# Designing an antibody against a carrier domain-containing protein

Our target was a carrier domain-containing protein from Alphaproteobacteria: MDRAEVDTRIRTIIEPFNKKGVEITDATTFQNDLEFDSLTVMDFVAEIEDEFDIIISMNQQAEIENYGQLVDAVTKMASD

We began with this antibody Fv, numbered sequentially along each chain: VH: EVQLQESGPSLVKPSQTLSLTCSVTGDIKKTRALSWIRKFPGNKLEYMGYIDGKDKTGYHPSLKSRISITRDTSKNQHYLQLSSVTTEDTATYYCANYHLTYWGEGTLVTVSA VL: DIVLTQSPATLSVTPGDSVSLSCRASQSILIYLHWYQQKSHESPRLLIKYAFGLESGIPSRFSGSGSGTDFTLSINSVETEDFGMYFCQQSAEEIYTFGGGTKLEIK

Every structure, and every verdict on whether binding rose, fell or held, was computed rather than measured.

## The CDR3 loops and their neighbours

The first design combined heavy-chain H99→W with light-chain K49→Y, and was predicted to fall far below our reference, the starting antibody. Heavy-chain H99, in CDR-H3, had rested against target A46 and E49 and hydrogen-bonded to target D50. Light-chain K49, in the framework, had touched target L39 and formed a salt bridge with target D43. With both replaced by aromatics, no reliable binding arrangement emerged.

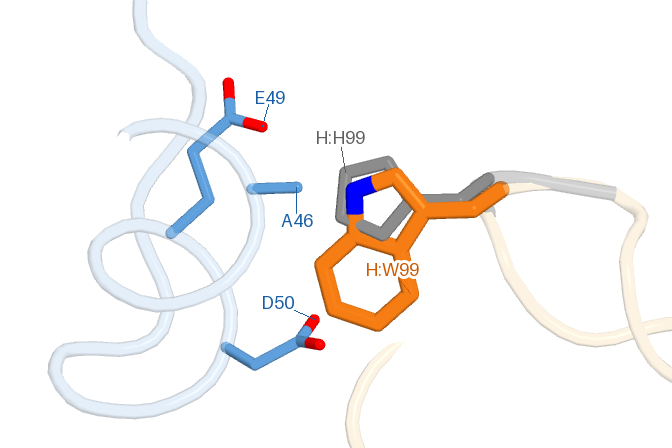
Heavy-chain H99→W is overlaid on the earlier pose, with the old side chain gray, the new one orange, and target A46, E49 and D50 blue. Only one of the repeated predictions is pictured each time, with dashes for its possible hydrogen bonds; some don't hold up in repeat predictions, and the text doesn't count them.

For heavy-chain H99→F with light-chain Y50→V, the computed binding outlook was strongly negative. Phenylalanine could not supply histidine's hydrogen bond, and valine removed a CDR-L2 ring that had covered target L39 and M42. The complex was too uncertain to show which loss mattered.

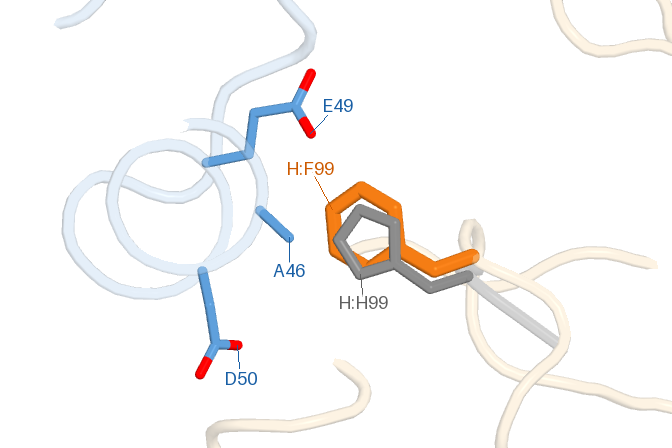
Heavy-chain H99→F appears beside target A46, E49 and D50.

Under light-chain I29→V and A92→W, predicted affinity dropped sharply. Light-chain I29, in CDR-L1, had only grazed target M58, while A92, in CDR-L3, sat against it. Tryptophan may have been too bulky there, but we had no trustworthy pose to check.

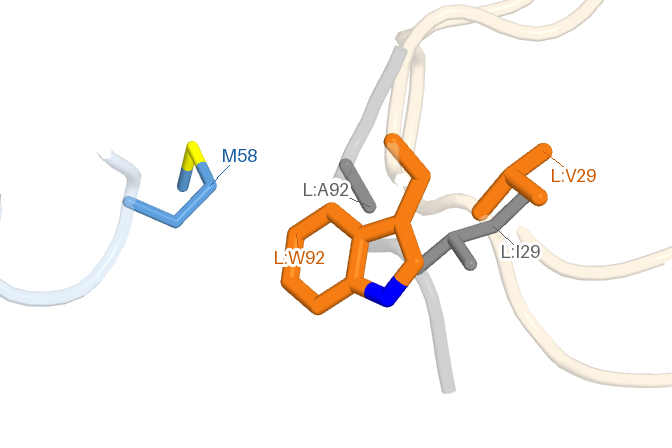
Light-chain A92→W and I29→V appear with target M58.

Heavy-chain D52→L with H99→R was predicted to outperform the reference. In CDR-H2, leucine removed a negative charge close to target D53 and settled against target I55. Arginine kept the contact with target A46, hydrogen-bonded to its backbone, and formed salt bridges with target E49 and D50. Both replacements plausibly suited this acidic surface, though their contributions could not be separated. This became the reference.

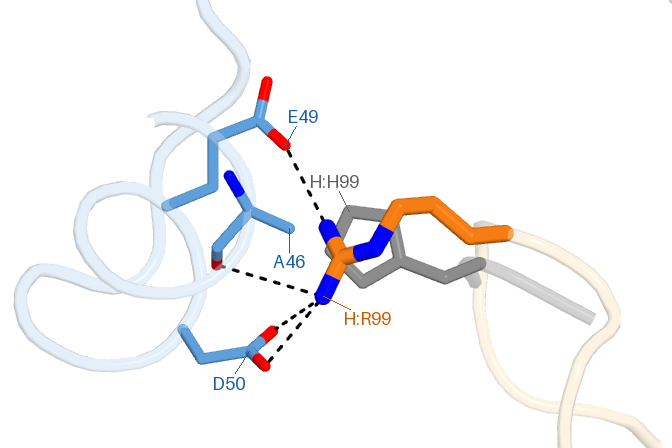
Heavy-chain H99→R appears with target A46, E49 and D50.

## Around target D53 and M58

With light-chain Y32→R and E94→D, the expected effect on binding was neutral. The CDR-L1 tyrosine had lain against target M42 and M58; arginine kept M58, left M42 and hydrogen-bonded to target Q61. In CDR-L3, aspartate merely brushed target I55, where glutamate had lacked a steady partner. Gains and losses perhaps cancelled, and we kept neither replacement.

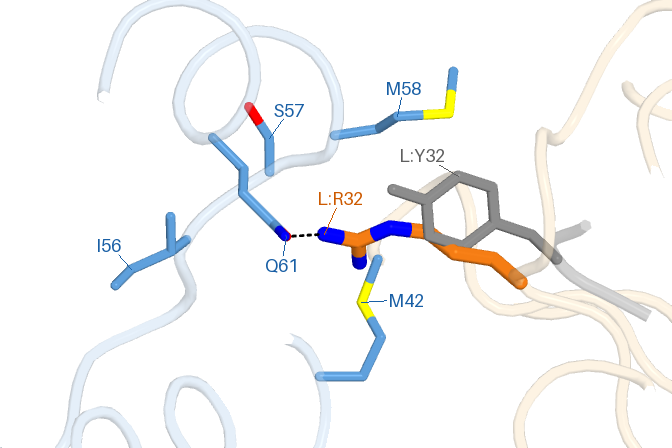
Light-chain Y32→R appears among target M42, I56, S57, M58 and Q61.

Under heavy-chain A33→H, in CDR-H1, modelled affinity went down. Alanine had scarcely reached target D53, whereas histidine hydrogen-bonded to it and pressed against target D53, I54 and I55. However, heavy-chain R32 lost contacts with target E51 and D53, and heavy-chain R71 lost its salt bridge to D53. The ring seemed to gain contacts at its neighbours' expense.

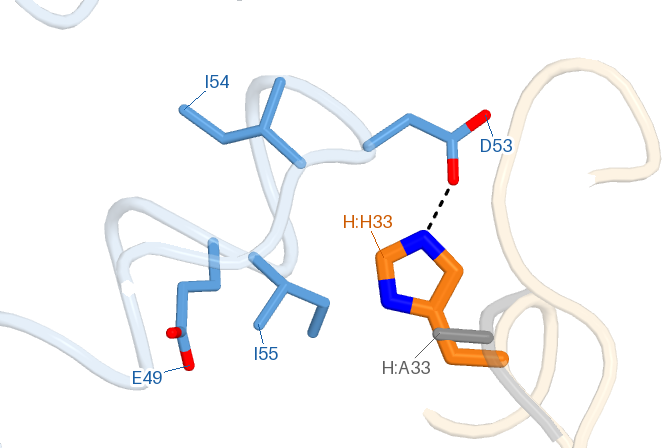
Heavy-chain A33→H appears with target E49, D53, I54 and I55.

Heavy-chain G53→D with light-chain K49→I was predicted to trail the reference badly, and could not be placed with confidence. The CDR-H2 glycine's backbone had hydrogen-bonded to target D53, so aspartate probably brought like charges together. Isoleucine, meanwhile, could not retain the salt bridge to target D43.

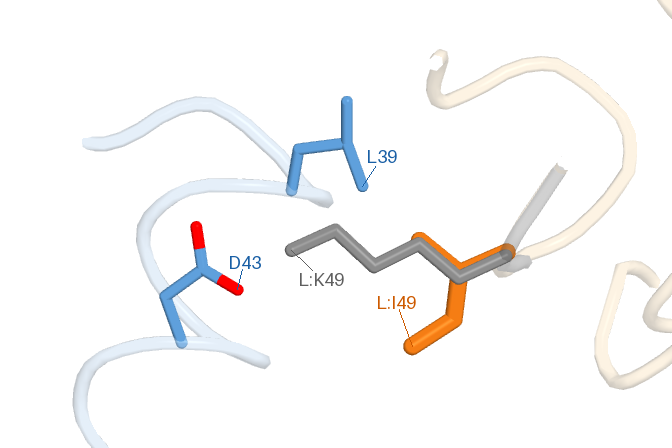
Light-chain K49→I is overlaid on the earlier pose beside target L39 and D43.

For heavy-chain A33→I and G53→S, the computed outlook was neutral. Isoleucine reached beyond alanine to lie against target D53, I54 and I55, and serine kept the backbone hydrogen bond to target D53 while adding a side-chain bond. Heavy-chain R71 again lost its salt bridge, possibly offsetting these gains. The reference stayed.

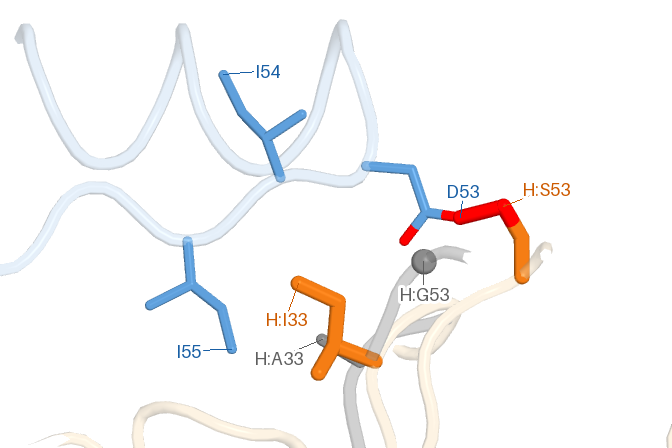
Heavy-chain A33→I and G53→S appear with target D53, I54 and I55.

## The target's helical face

Under light-chain K49→S alone, predicted affinity fell. Serine held neither target L39 nor D43, and heavy-chain K30 and R32 lost contacts too. This suggested that lysine's reach and positive charge were useful, even from a framework position.

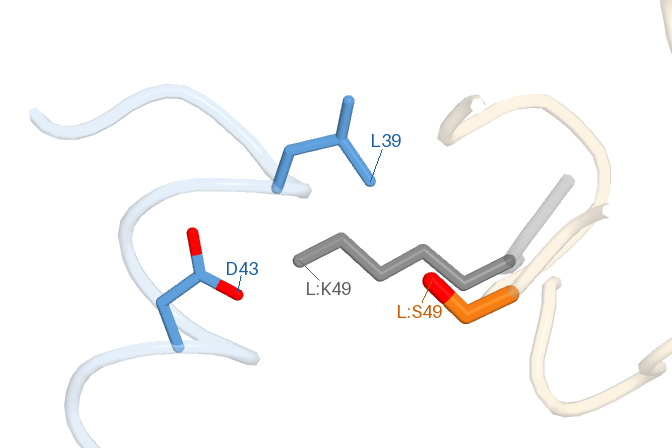
Light-chain K49→S appears beside target L39 and D43.

Heavy-chain R99→N was computed to underperform the reference by a wide margin. Short, neutral asparagine gave up the contact with target A46 and the salt bridges to target E49 and D50, and the antibody shifted. Polarity alone apparently could not stand in for arginine.

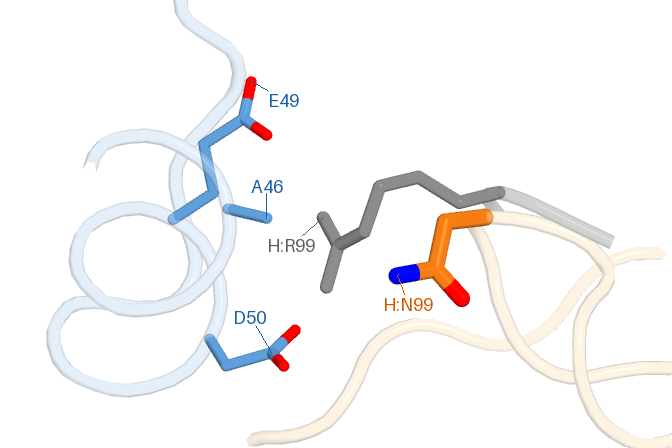
Heavy-chain R99→N appears with target A46, E49 and D50.

For heavy-chain R99→M, the predicted outlook was strongly negative, with no dependable pose. Methionine offered a long, flexible side chain but nothing to pair with target E49 and D50. Together with asparagine, it pointed to charge as a likely source of arginine's value.

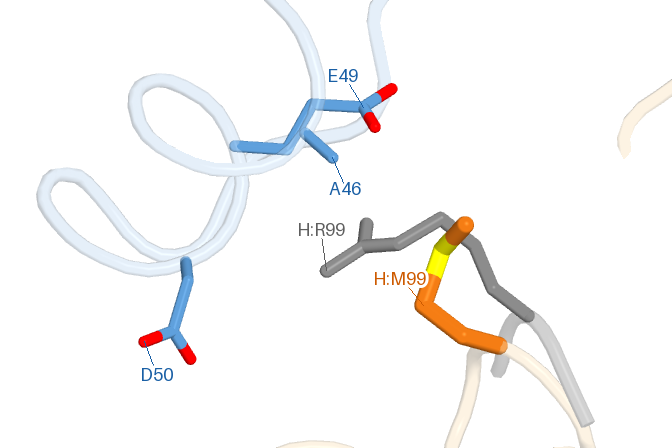
Heavy-chain R99→M appears with target A46, E49 and D50.

Under light-chain L30→N and Y50→E, modelled affinity fell steeply. In CDR-L1, asparagine skimmed target M58 much as leucine had. Glutamate kept tyrosine's contact with target M42 but lost L39. I would suspect the exchange of a ring for a negative charge on this hydrophobic patch, although it was never tested alone.

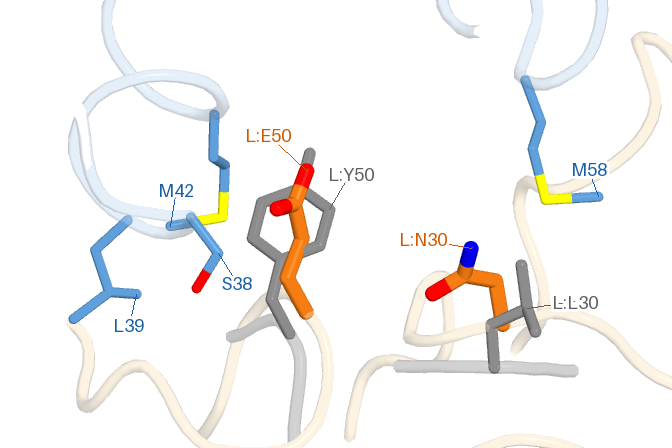
Light-chain Y50→E and L30→N appear with target S38, L39, M42 and M58.

## CDR-H2 and the CDR1 loops

Heavy-chain K54→E was predicted to underperform the reference. This CDR-H2 lysine had hydrogen-bonded to the backbone of target A78 and formed a salt bridge with target D80. Glutamate lost those bonds while remaining against D80, presumably turning attraction into repulsion.

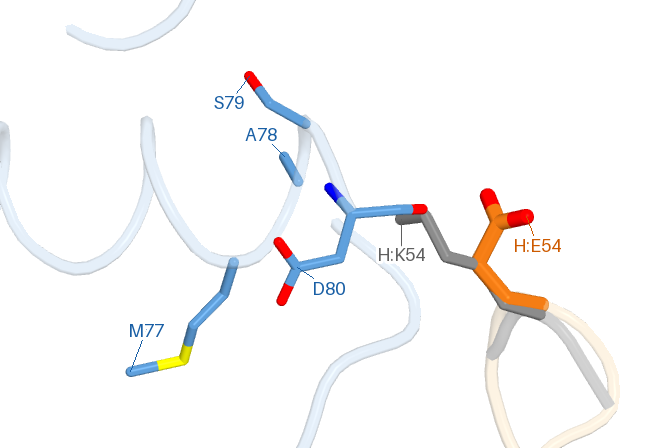
Heavy-chain K54→E appears with target M77, A78, S79 and D80.

For heavy-chain L34→W with light-chain Y32→R, the computed binding outlook was positive. Arginine again traded target M42 for a hydrogen bond to Q61, while neither leucine nor tryptophan in CDR-H1 steadily touched the target. Elsewhere, heavy-chain Y50 met target I55 and light-chain I31 met target S38, although heavy-chain K29 and K30 lost their salt bridges. Because the earlier design with this arginine had only tied, tryptophan may have helped indirectly, but no design isolated it. Both replacements entered the reference.

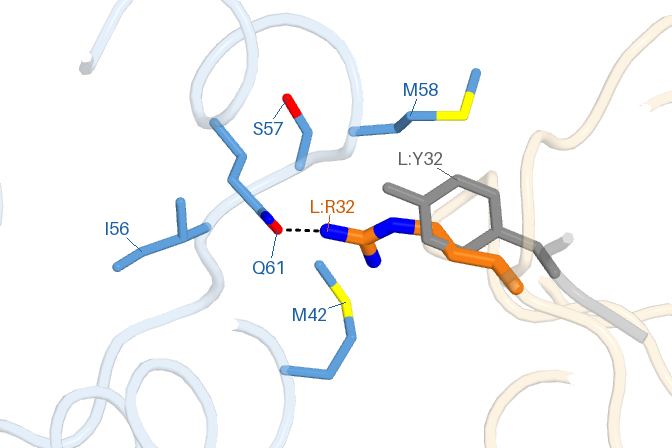
Light-chain Y32→R appears among target M42, I56, S57, M58 and Q61.

Under heavy-chain R32→H and light-chain R32→K, predicted affinity declined. The heavy-chain arginine had hydrogen-bonded to the backbone of target D50 and E51; histidine made only glancing contact with target D50 and D53. The light-chain lysine lay against target M42 and M58 but lost the bond to Q61. Either site may have missed arginine's far-reaching hydrogen-bond donors.

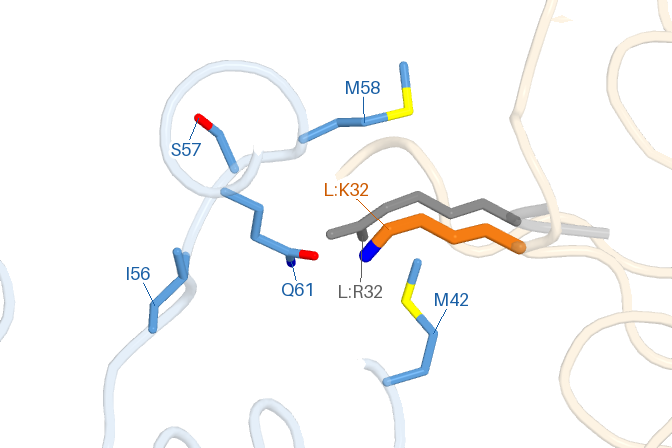
Light-chain R32→K appears among target M42, I56, S57, M58 and Q61.

Heavy-chain I28→P, in CDR-H1, was predicted to outperform the reference, and we kept it. Neither residue had a lasting target contact, so direct interactions did not explain the gain. Nearby, heavy-chain R32 gained packing and a salt bridge with target D53, which lost its hydrogen bonds to the backbone of heavy-chain G53 and K54. Proline may have stiffened the loop in a useful shape.

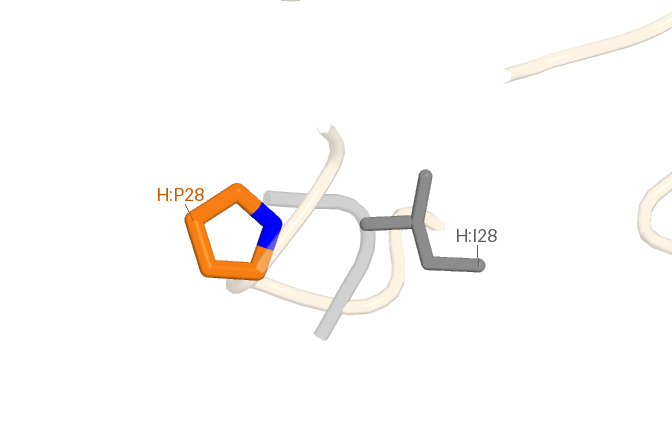
Heavy-chain I28→P is shown with the earlier antibody overlaid on the new pose.

## The interface as a whole

The best design carried heavy-chain I28→P, L34→W, D52→L and H99→R, plus light-chain Y32→R. It was predicted to bind far better than the starting antibody, with a confidently modelled interface.

Its sequence was: VH: EVQLQESGPSLVKPSQTLSLTCSVTGDPKKTRAWSWIRKFPGNKLEYMGYILGKDKTGYHPSLKSRISITRDTSKNQHYLQLSSVTTEDTATYYCANYRLTYWGEGTLVTVSA VL: DIVLTQSPATLSVTPGDSVSLSCRASQSILIRLHWYQQKSHESPRLLIKYAFGLESGIPSRFSGSGSGTDFTLSINSVETEDFGMYFCQQSAEEIYTFGGGTKLEIK

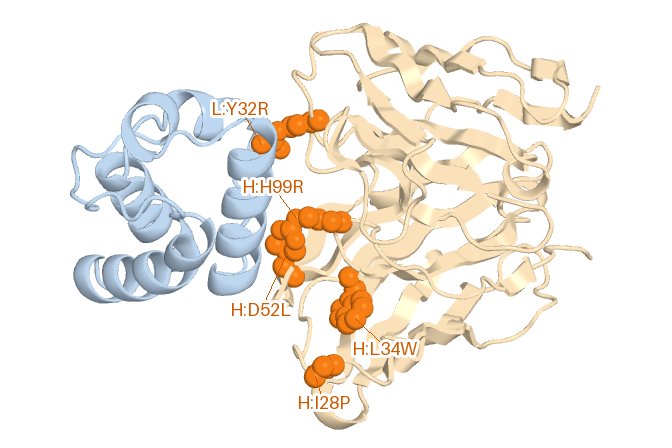
The final complex shows the target in pale blue, the antibody in pale orange, and side chains that differ from the start as orange spheres.

So what did the predictions favor? Opposite the target's acidic residues, they favored long, positive side chains: heavy-chain R99 at target E49 and D50, heavy-chain R32 at target D53 and the nearby backbone, and light-chain K49 at target D43. Lysine also beat glutamate at heavy-chain 54, although it was not among the final contacts.

On the hydrophobic patches, they favored aromatic or aliphatic partners. Heavy-chain Y50, L52 and Y98 gathered around target I55, light-chain Y50 and F52 together covered target L39 and M42, and light-chain L30 and A92 met target M58. Light-chain R32 spanned target M58 and Q61, while heavy-chain P28, and possibly W34, seemed to help indirectly.

The predictions discouraged acids facing acids and uncharged replacements at heavy-chain 99 or light-chain 49, along with histidine at heavy-chain 33. Paired replacements also cautioned against losing the ring at light-chain 50 or adding bulk at light-chain 92. Extra contacts alone did not ensure better predicted binding when neighbouring residues gave up their own.